# Designing a minibinder against a YHS domain-containing protein

The target is a YHS domain-containing protein from Flavobacteriaceae.

Target sequence: MNRIDTKICPTCGCSLVRLGLKNNSTTQIKYQKQSYSFCCSGCAKLFNDNPEKYIQEINDVVVCPVCLAEKNINQTVGVKYNDIEIPFCRCPHCVSEFQDKPQYYIDRLAGKVEYNGLFNNLCC

Starting binder: SSKKREAIRVILRIVREAQKLGLSEDEIWHLLLMIALYIIREYGLTAKEFYHISKRAMRGGSEEEIIRMMEQ

This is the structural model for those sequences.
């Protein structure tokens, strides 16, 4: 469960922000009164075949707001910002970069900022 | 395509062998990233496809599941 508004495709475990996908351009499925967004139609179809499997697999997954790495929450470093615990990968550069422009990264993680995605950019 | 299916098999083999050696998910991802440009170029993947296949493989996806995922 994410502490900040973010979107993870439940089938593959990828951050939709990291993939450069916008909420209005992704497949969405309602399941048990929850809306899930997917990186592609293939992931949506697999989810429909076995939703509980994929929901359980991402239950403890969070996303670093700077590098967009998807990690189990036990593998993150939590830093408070405005009384919210924000999970970061273990790379010290990500915390520093967040603190330079925190609202930008919060908004980007929530999908509120135009962003084309990121691949193989590994501070972590 | 048949090259994408070969890429899936190669990535799965790397993941499975790394898991047998006791590597963590982070260690396997780092290993995959060290060879990512080679795999992408050799098999005609996009970076998104490489990332997508790798994440599903590390989370226990089967070859059939990943093929279905990528063929949609």

All structures and changes in binding here come from prediction, not measurement.

## Trial 1

Problem: With the starting binder as the reference, or best design so far, what do E65→L and M69→V in helix 4 do?

Solution: Predicted binding is weaker. Binder E65 forms a salt bridge with target K53 and a hydrogen bond with Y54, which leucine cannot do, while binder M69 rests on target C43 and L46. The variant cannot be placed reliably, so its contacts are unknown.

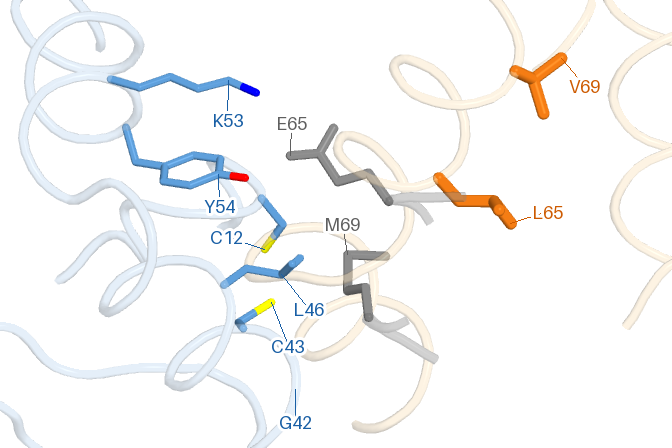
E65→L and M69→V overlaid on the reference pose, with old side chains gray, new ones orange and target residues, including C43, L46, K53 and Y54, blue. Here and below, any dashes link polar atoms that lie close in one sampled model; some don't hold up in repeat predictions, and the text doesn't count them.

## Trial 2

Problem: How does the binder fare with H52→E in helix 3 and M69→Q in helix 4?

Solution: It comes out far behind in the prediction. The original residues cover target C12, C39, C43 and L46. Glutamate and glutamine may be too polar for that patch, though the variant's pose is uncertain.

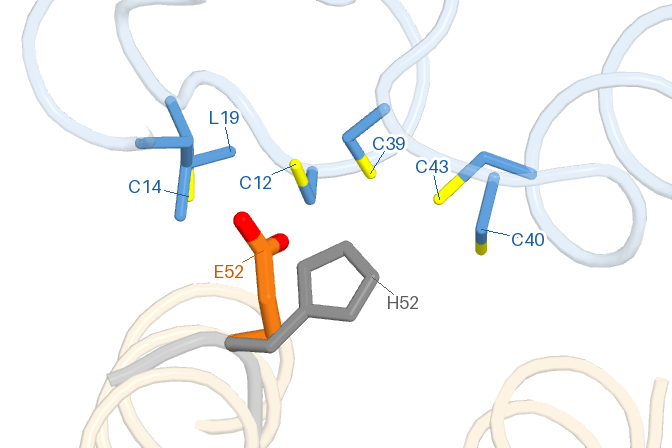
H52→E overlaid on the reference pose near target C12, C39 and C43.

## Trial 3

Problem: What follows from L33→P in helix 2 and K55→M in helix 3?

Solution: Predicted binding is about the same, and the reference stays. Methionine gives up lysine's salt bridge to target E70 but lies against G13, C14 and E70, which may compensate. Binder position 33 makes no consistent contact before or after.

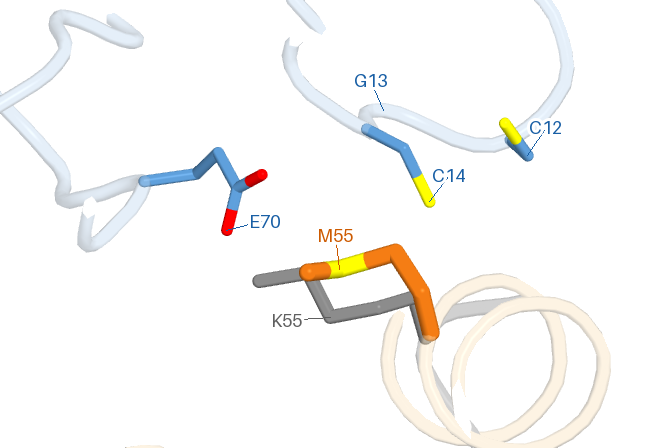
K55→M beside target G13, C14 and E70.

## Trial 4

Problem: What does the charge reversal R56→D in helix 3 do?

Solution: It is expected to reduce affinity sharply. Arginine hydrogen-bonds to the backbone of target T11, leans on Y54 and pairs with E57. No dependable pose emerges for the variant, but aspartate is probably too short for these contacts and may repel E57.

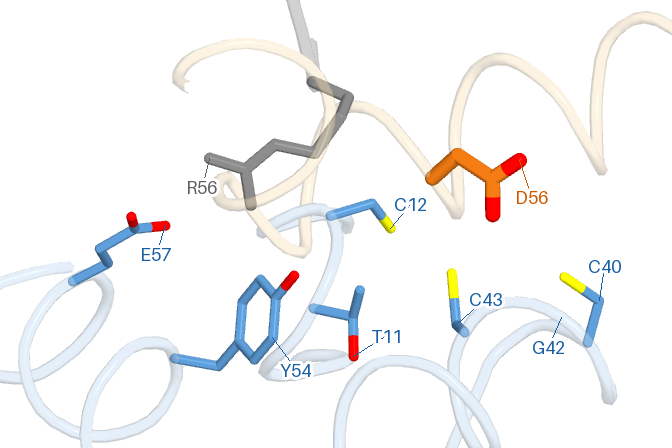
R56→D overlaid on the reference pose near target T11, Y54 and E57.

## Trial 5

Problem: How do Y51→K in helix 3 and R68→Y in helix 4 compare with the reference?

Solution: The calculation disfavors them. Binder Y51 sits against target C14, R18, L19 and F119 and hydrogen-bonds to E70, while binder R68 pairs with target D49. Losing either the ring at 51 or the charge at 68 could be responsible, and the new pose is unresolved.

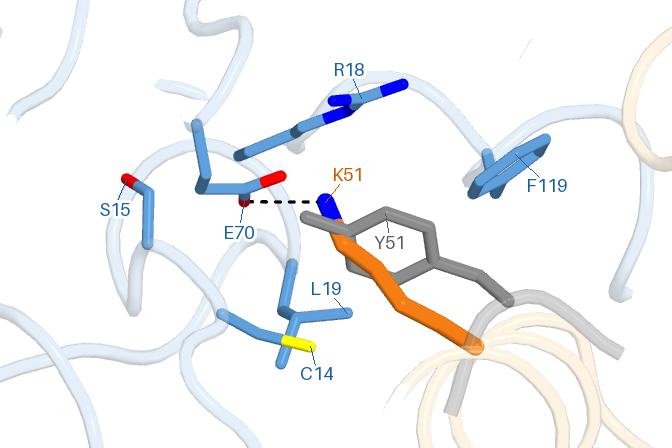
Y51→K among target C14, R18, L19, E70 and F119.

## Trial 6

Problem: What happens with Y38→F in helix 2 and E71→Q in the C-terminal tail?

Solution: The prediction is essentially unchanged, and neither is kept. Binder position 38 has no steady partner and Q71 only grazes target G42, so both seem peripheral.

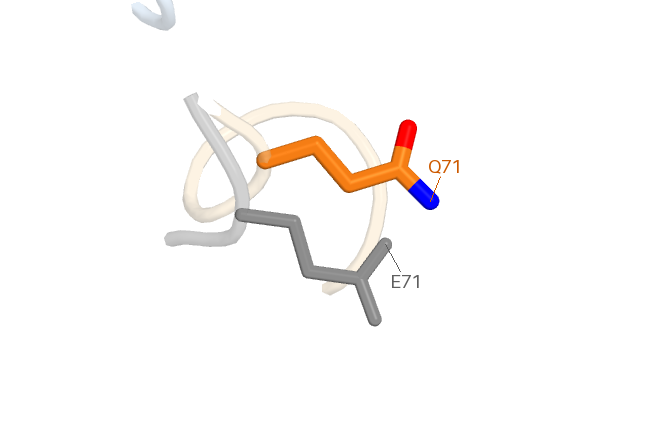
E71→Q, with no target residue near enough to draw.

## Trial 7

Problem: What is the effect of H52→M in helix 3?

Solution: Predicted binding is much stronger, and this variant becomes the reference. Methionine keeps histidine's contacts with target C12 and C39, though not C43, and binder M69 now reaches target C12 too. A flexible, nonpolar side chain probably fits these cysteines better than a polar ring.

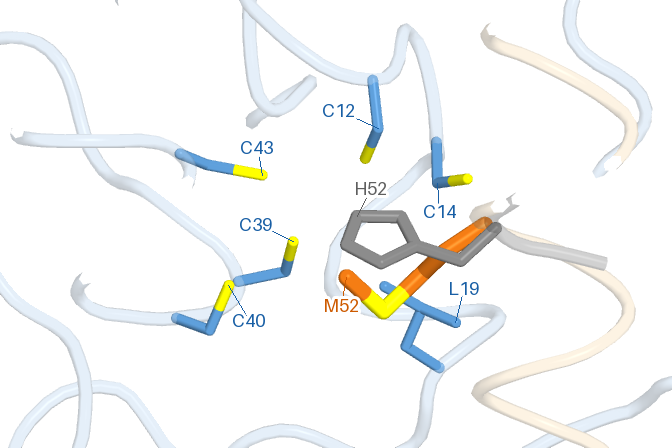
H52→M beside target C12, C39 and C43.

## Trial 8

Problem: How does K55→L in helix 3 fare?

Solution: It is predicted to weaken binding. Leucine touches target G13 and C14 but loses both the packing and the salt bridge with E70, and binder R56 loses its hydrogen bond to target T11. Since the tolerated methionine still lies against E70, reach may matter more here than charge.

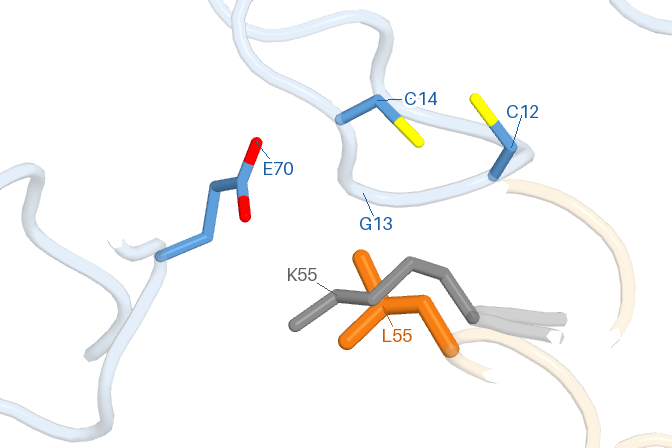
K55→L near target G13, C14 and E70.

## Trial 9

Problem: What do H30→R, L33→M and I40→M, all in helix 2, do together?

Solution: They are expected to enhance affinity, and all enter the reference. Binder M33 trades leucine's contact with target L122 for F119, and binder M40 also reaches that ring, while R30 has no steady partner. Binder Y51 shifts from target F119 to L118. Nonpolar packing around F119 plausibly helps, but no single replacement can be credited.

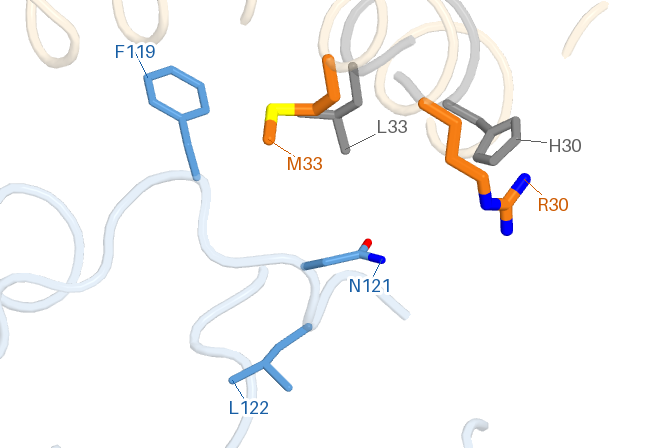
L33→M and H30→R near target F119, N121 and L122.

## Trial 10

Problem: What comes of M33→R in helix 2, M69→H in helix 4 and E71→Y in the tail?

Solution: Predicted binding is much weaker. Binder R33 hydrogen-bonds to the backbone of target C124 but brings its positive charge close to target R18. Where binder M69 spans target T11, C12, C43 and L46, histidine keeps only C12. Binder Y71 finds no lasting contact. Repulsion and lost packing may both contribute.

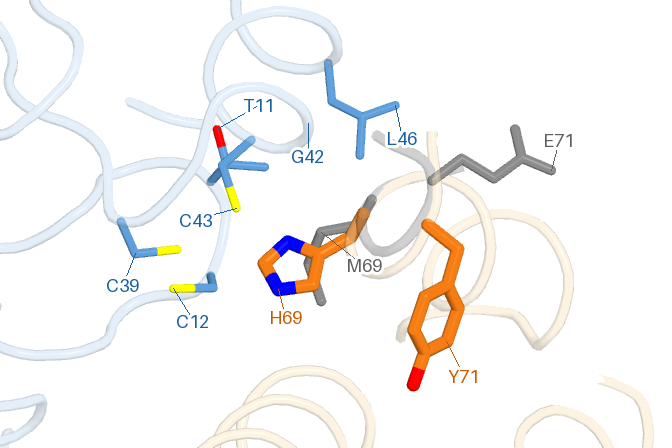
M69→H and E71→Y with target T11, C12, G42, C43 and L46.

## Trial 11

Problem: What about M33→L and I35→F in helix 2, with M69→I in helix 4?

Solution: The set is strongly disfavored by the calculation. Isoleucine holds target C43 and L46 but misses T11 and C12, perhaps because it is shorter and branched. Binder positions 33 and 40 both lose target F119, and position 35 still has no steady contact. The cost could arise at either patch.

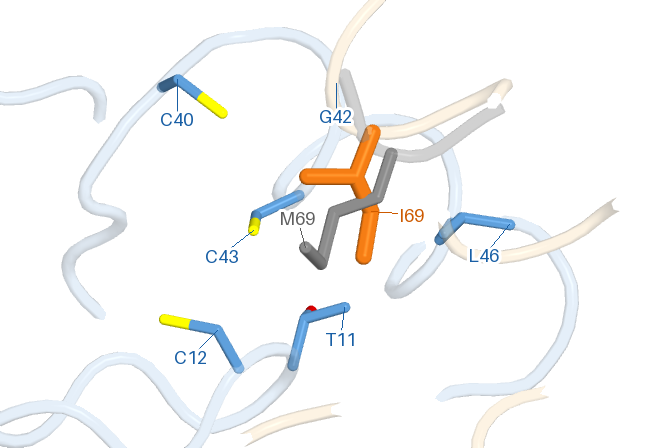
M69→I near target T11, C12, C43 and L46.

## Trial 12

Problem: How do W29→M in helix 2 and Q72→N at the C-terminus affect the design?

Solution: The prediction is about level, so the reference stands. Binder position 29 loses a glancing contact with target R18, and the shorter asparagine loses glutamine's hydrogen bond to target S41. Neither interaction appears to count for much.

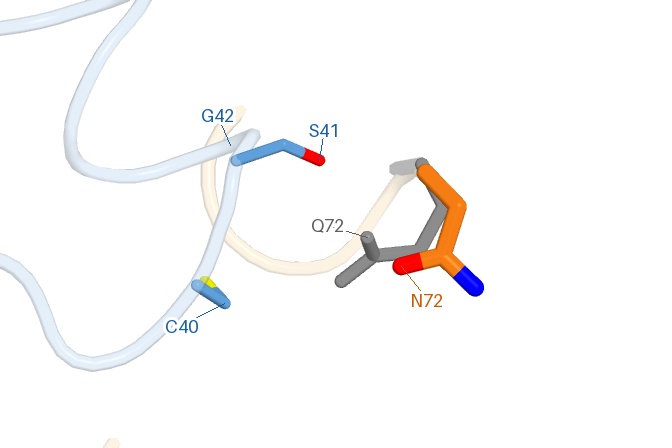
Q72→N beside target C40, S41 and G42.

## Trial 13

Problem: What results from F50→W and K55→N in helix 3, with E65→D in helix 4?

Solution: They are predicted to weaken binding greatly. Binder N55 hydrogen-bonds to target E70 and the G13 backbone but loses the salt bridge and packing with E70. Binder D65 still pairs with target K53 but lets go of Y54, while binder W50 stays on target F119. The shortened side chains are plausible causes, though tryptophan's bulk cannot be excluded.

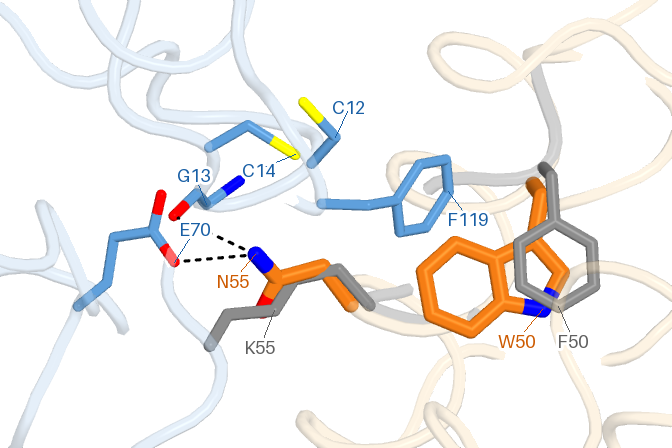
K55→N and F50→W with target G13, C14, E70 and F119.

## Trial 14

Problem: How do M40→Y, M52→F and R68→W, in helices 2, 3 and 4, fare?

Solution: They come out far behind in the prediction. Binder Y40 loses target F119, and binder W68 lies on target G42, K45 and L46 without the salt bridge to D49. Binder F52 retains target C12 and C39 and adds C43, so its own contacts do not explain the drop.

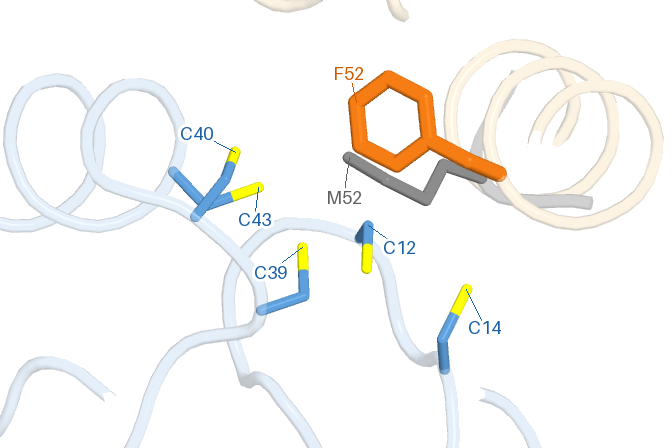
M52→F among target C12, C39 and C43.

## Trial 15

Problem: What happens with M33→L in helix 2 and K48→M in helix 3?

Solution: The calculation favors the pair, and both join the reference. Methionine gives up lysine's hydrogen bond to the target C39 backbone but adds L21 to its packing on L19 and C39, a nonpolar surface that likely suits it. Binder L33 touches target L122 as well as F119.

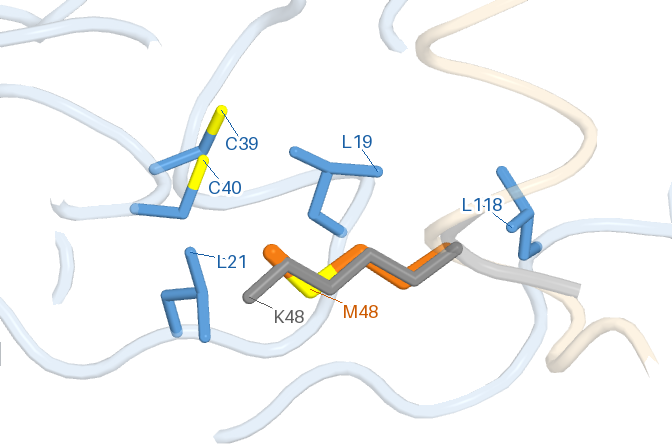
K48→M beside target L19, L21 and C39.

## Trial 16

Problem: What does Q72→F at the C-terminus do?

Solution: Predicted binding hardly moves, and glutamine stays. Phenylalanine finds no stable partner. Binder E71 gains contacts with target S41, G42 and K45, while binder M40 and F50 lose target F119, changes that may offset each other.

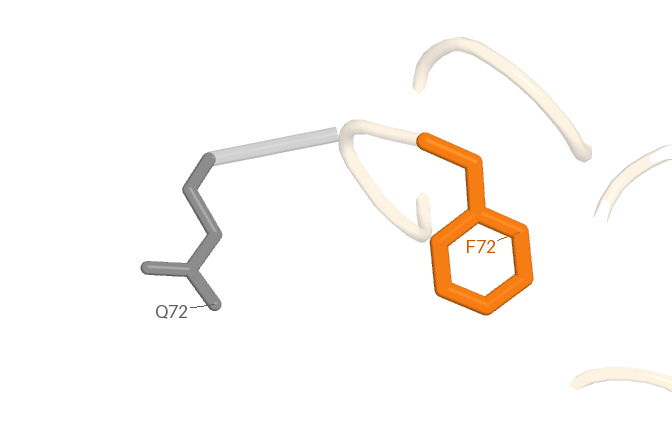
Q72→F with the earlier binder overlaid on the new pose and no target residue near enough to draw.

## Trial 17

Problem: What is the effect of R30→Y in helix 2 with Q72→Y at the C-terminus?

Solution: The pair is expected to reduce affinity greatly. Binder position 30 loses only a faint touch on target C123, and position 72 skims target S41 as before. These contacts do not account for so large a change.

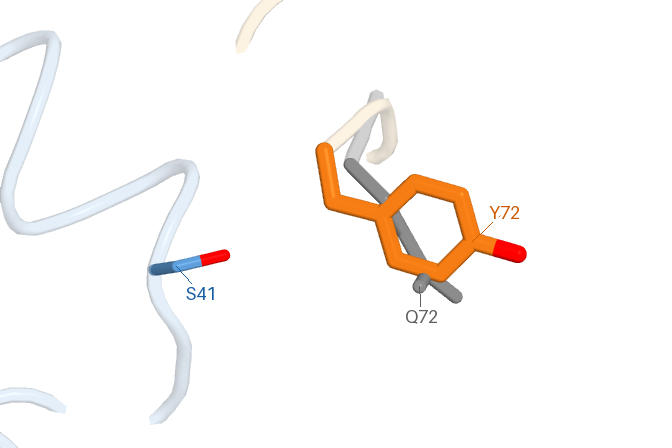
Q72→Y near target S41.

## Trial 18

Problem: How does the charge reversal R5→E in helix 1 fare?

Solution: The calculation finds little difference, and the replacement is not kept. Neither side chain steadily engages the target, which probably explains the indifference to charge.

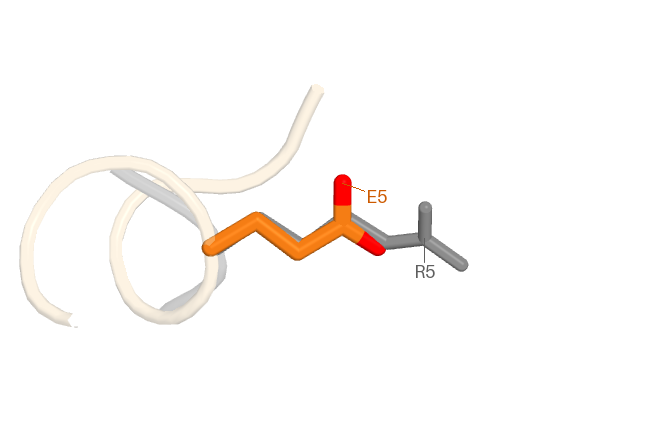
R5→E, with no target residue close enough to show.

## Trial 19

Problem: What does the reversion M48→K in helix 3 do?

Solution: Predicted binding is weaker. Lysine regains the hydrogen bond to the target C39 backbone but loses L21, and binder L33 and F50 slip off target F119. This isolates position 48 and suggests that nonpolar packing there is worth more than the hydrogen bond.

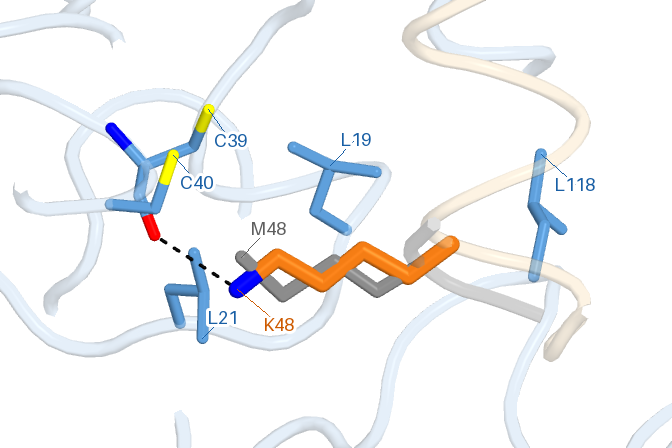
M48→K beside target L19, L21 and C39.

## The final design and what the target wants

The best design is the reference from trial 15. It carries H30→R, I40→M, K48→M and H52→M, with position 33 back to leucine. Its predicted binding is much stronger than the starting binder's, and its interface is modelled with confidence.

Final binder: SSKKREAIRVILRIVREAQKLGLSEDEIWRLLLMIALYIMREYGLTAMEFYMISKRAMRGGSEEEIIRMMEQ

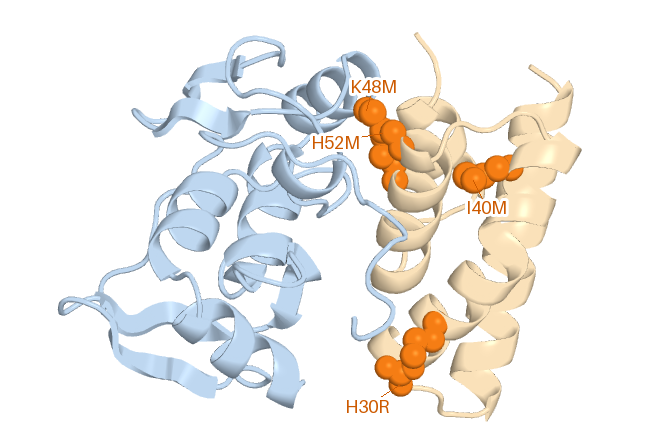
The final complex, with the target pale blue, the binder pale orange and side chains that differ from the start as orange spheres.

The predictions favor flexible, nonpolar side chains at the center of helix 3. The clearest cases are binder M52 on target C12 and C39, and binder M48 on target L19, L21 and C39. Binder M69 on the neighboring cysteine-rich patch, Y51 between target L19 and E70, and L33, M40 and F50 around target F119 also look worth keeping, though they change only alongside other replacements.

Around this core, the predictions favor long side chains of complementary charge: binder K55 with target E70, binder R56 with target E57, binder E65 with target K53, and binder R68 with target D49. Single replacements support only the first two, and methionine appears tolerable at 55.

The predictions argue against aspartate at binder position 56, leucine at 55 and lysine at 48. Less directly, they disfavor polar or branched residues at 69, a negative charge at 52 and a positive charge at 33, near target R18.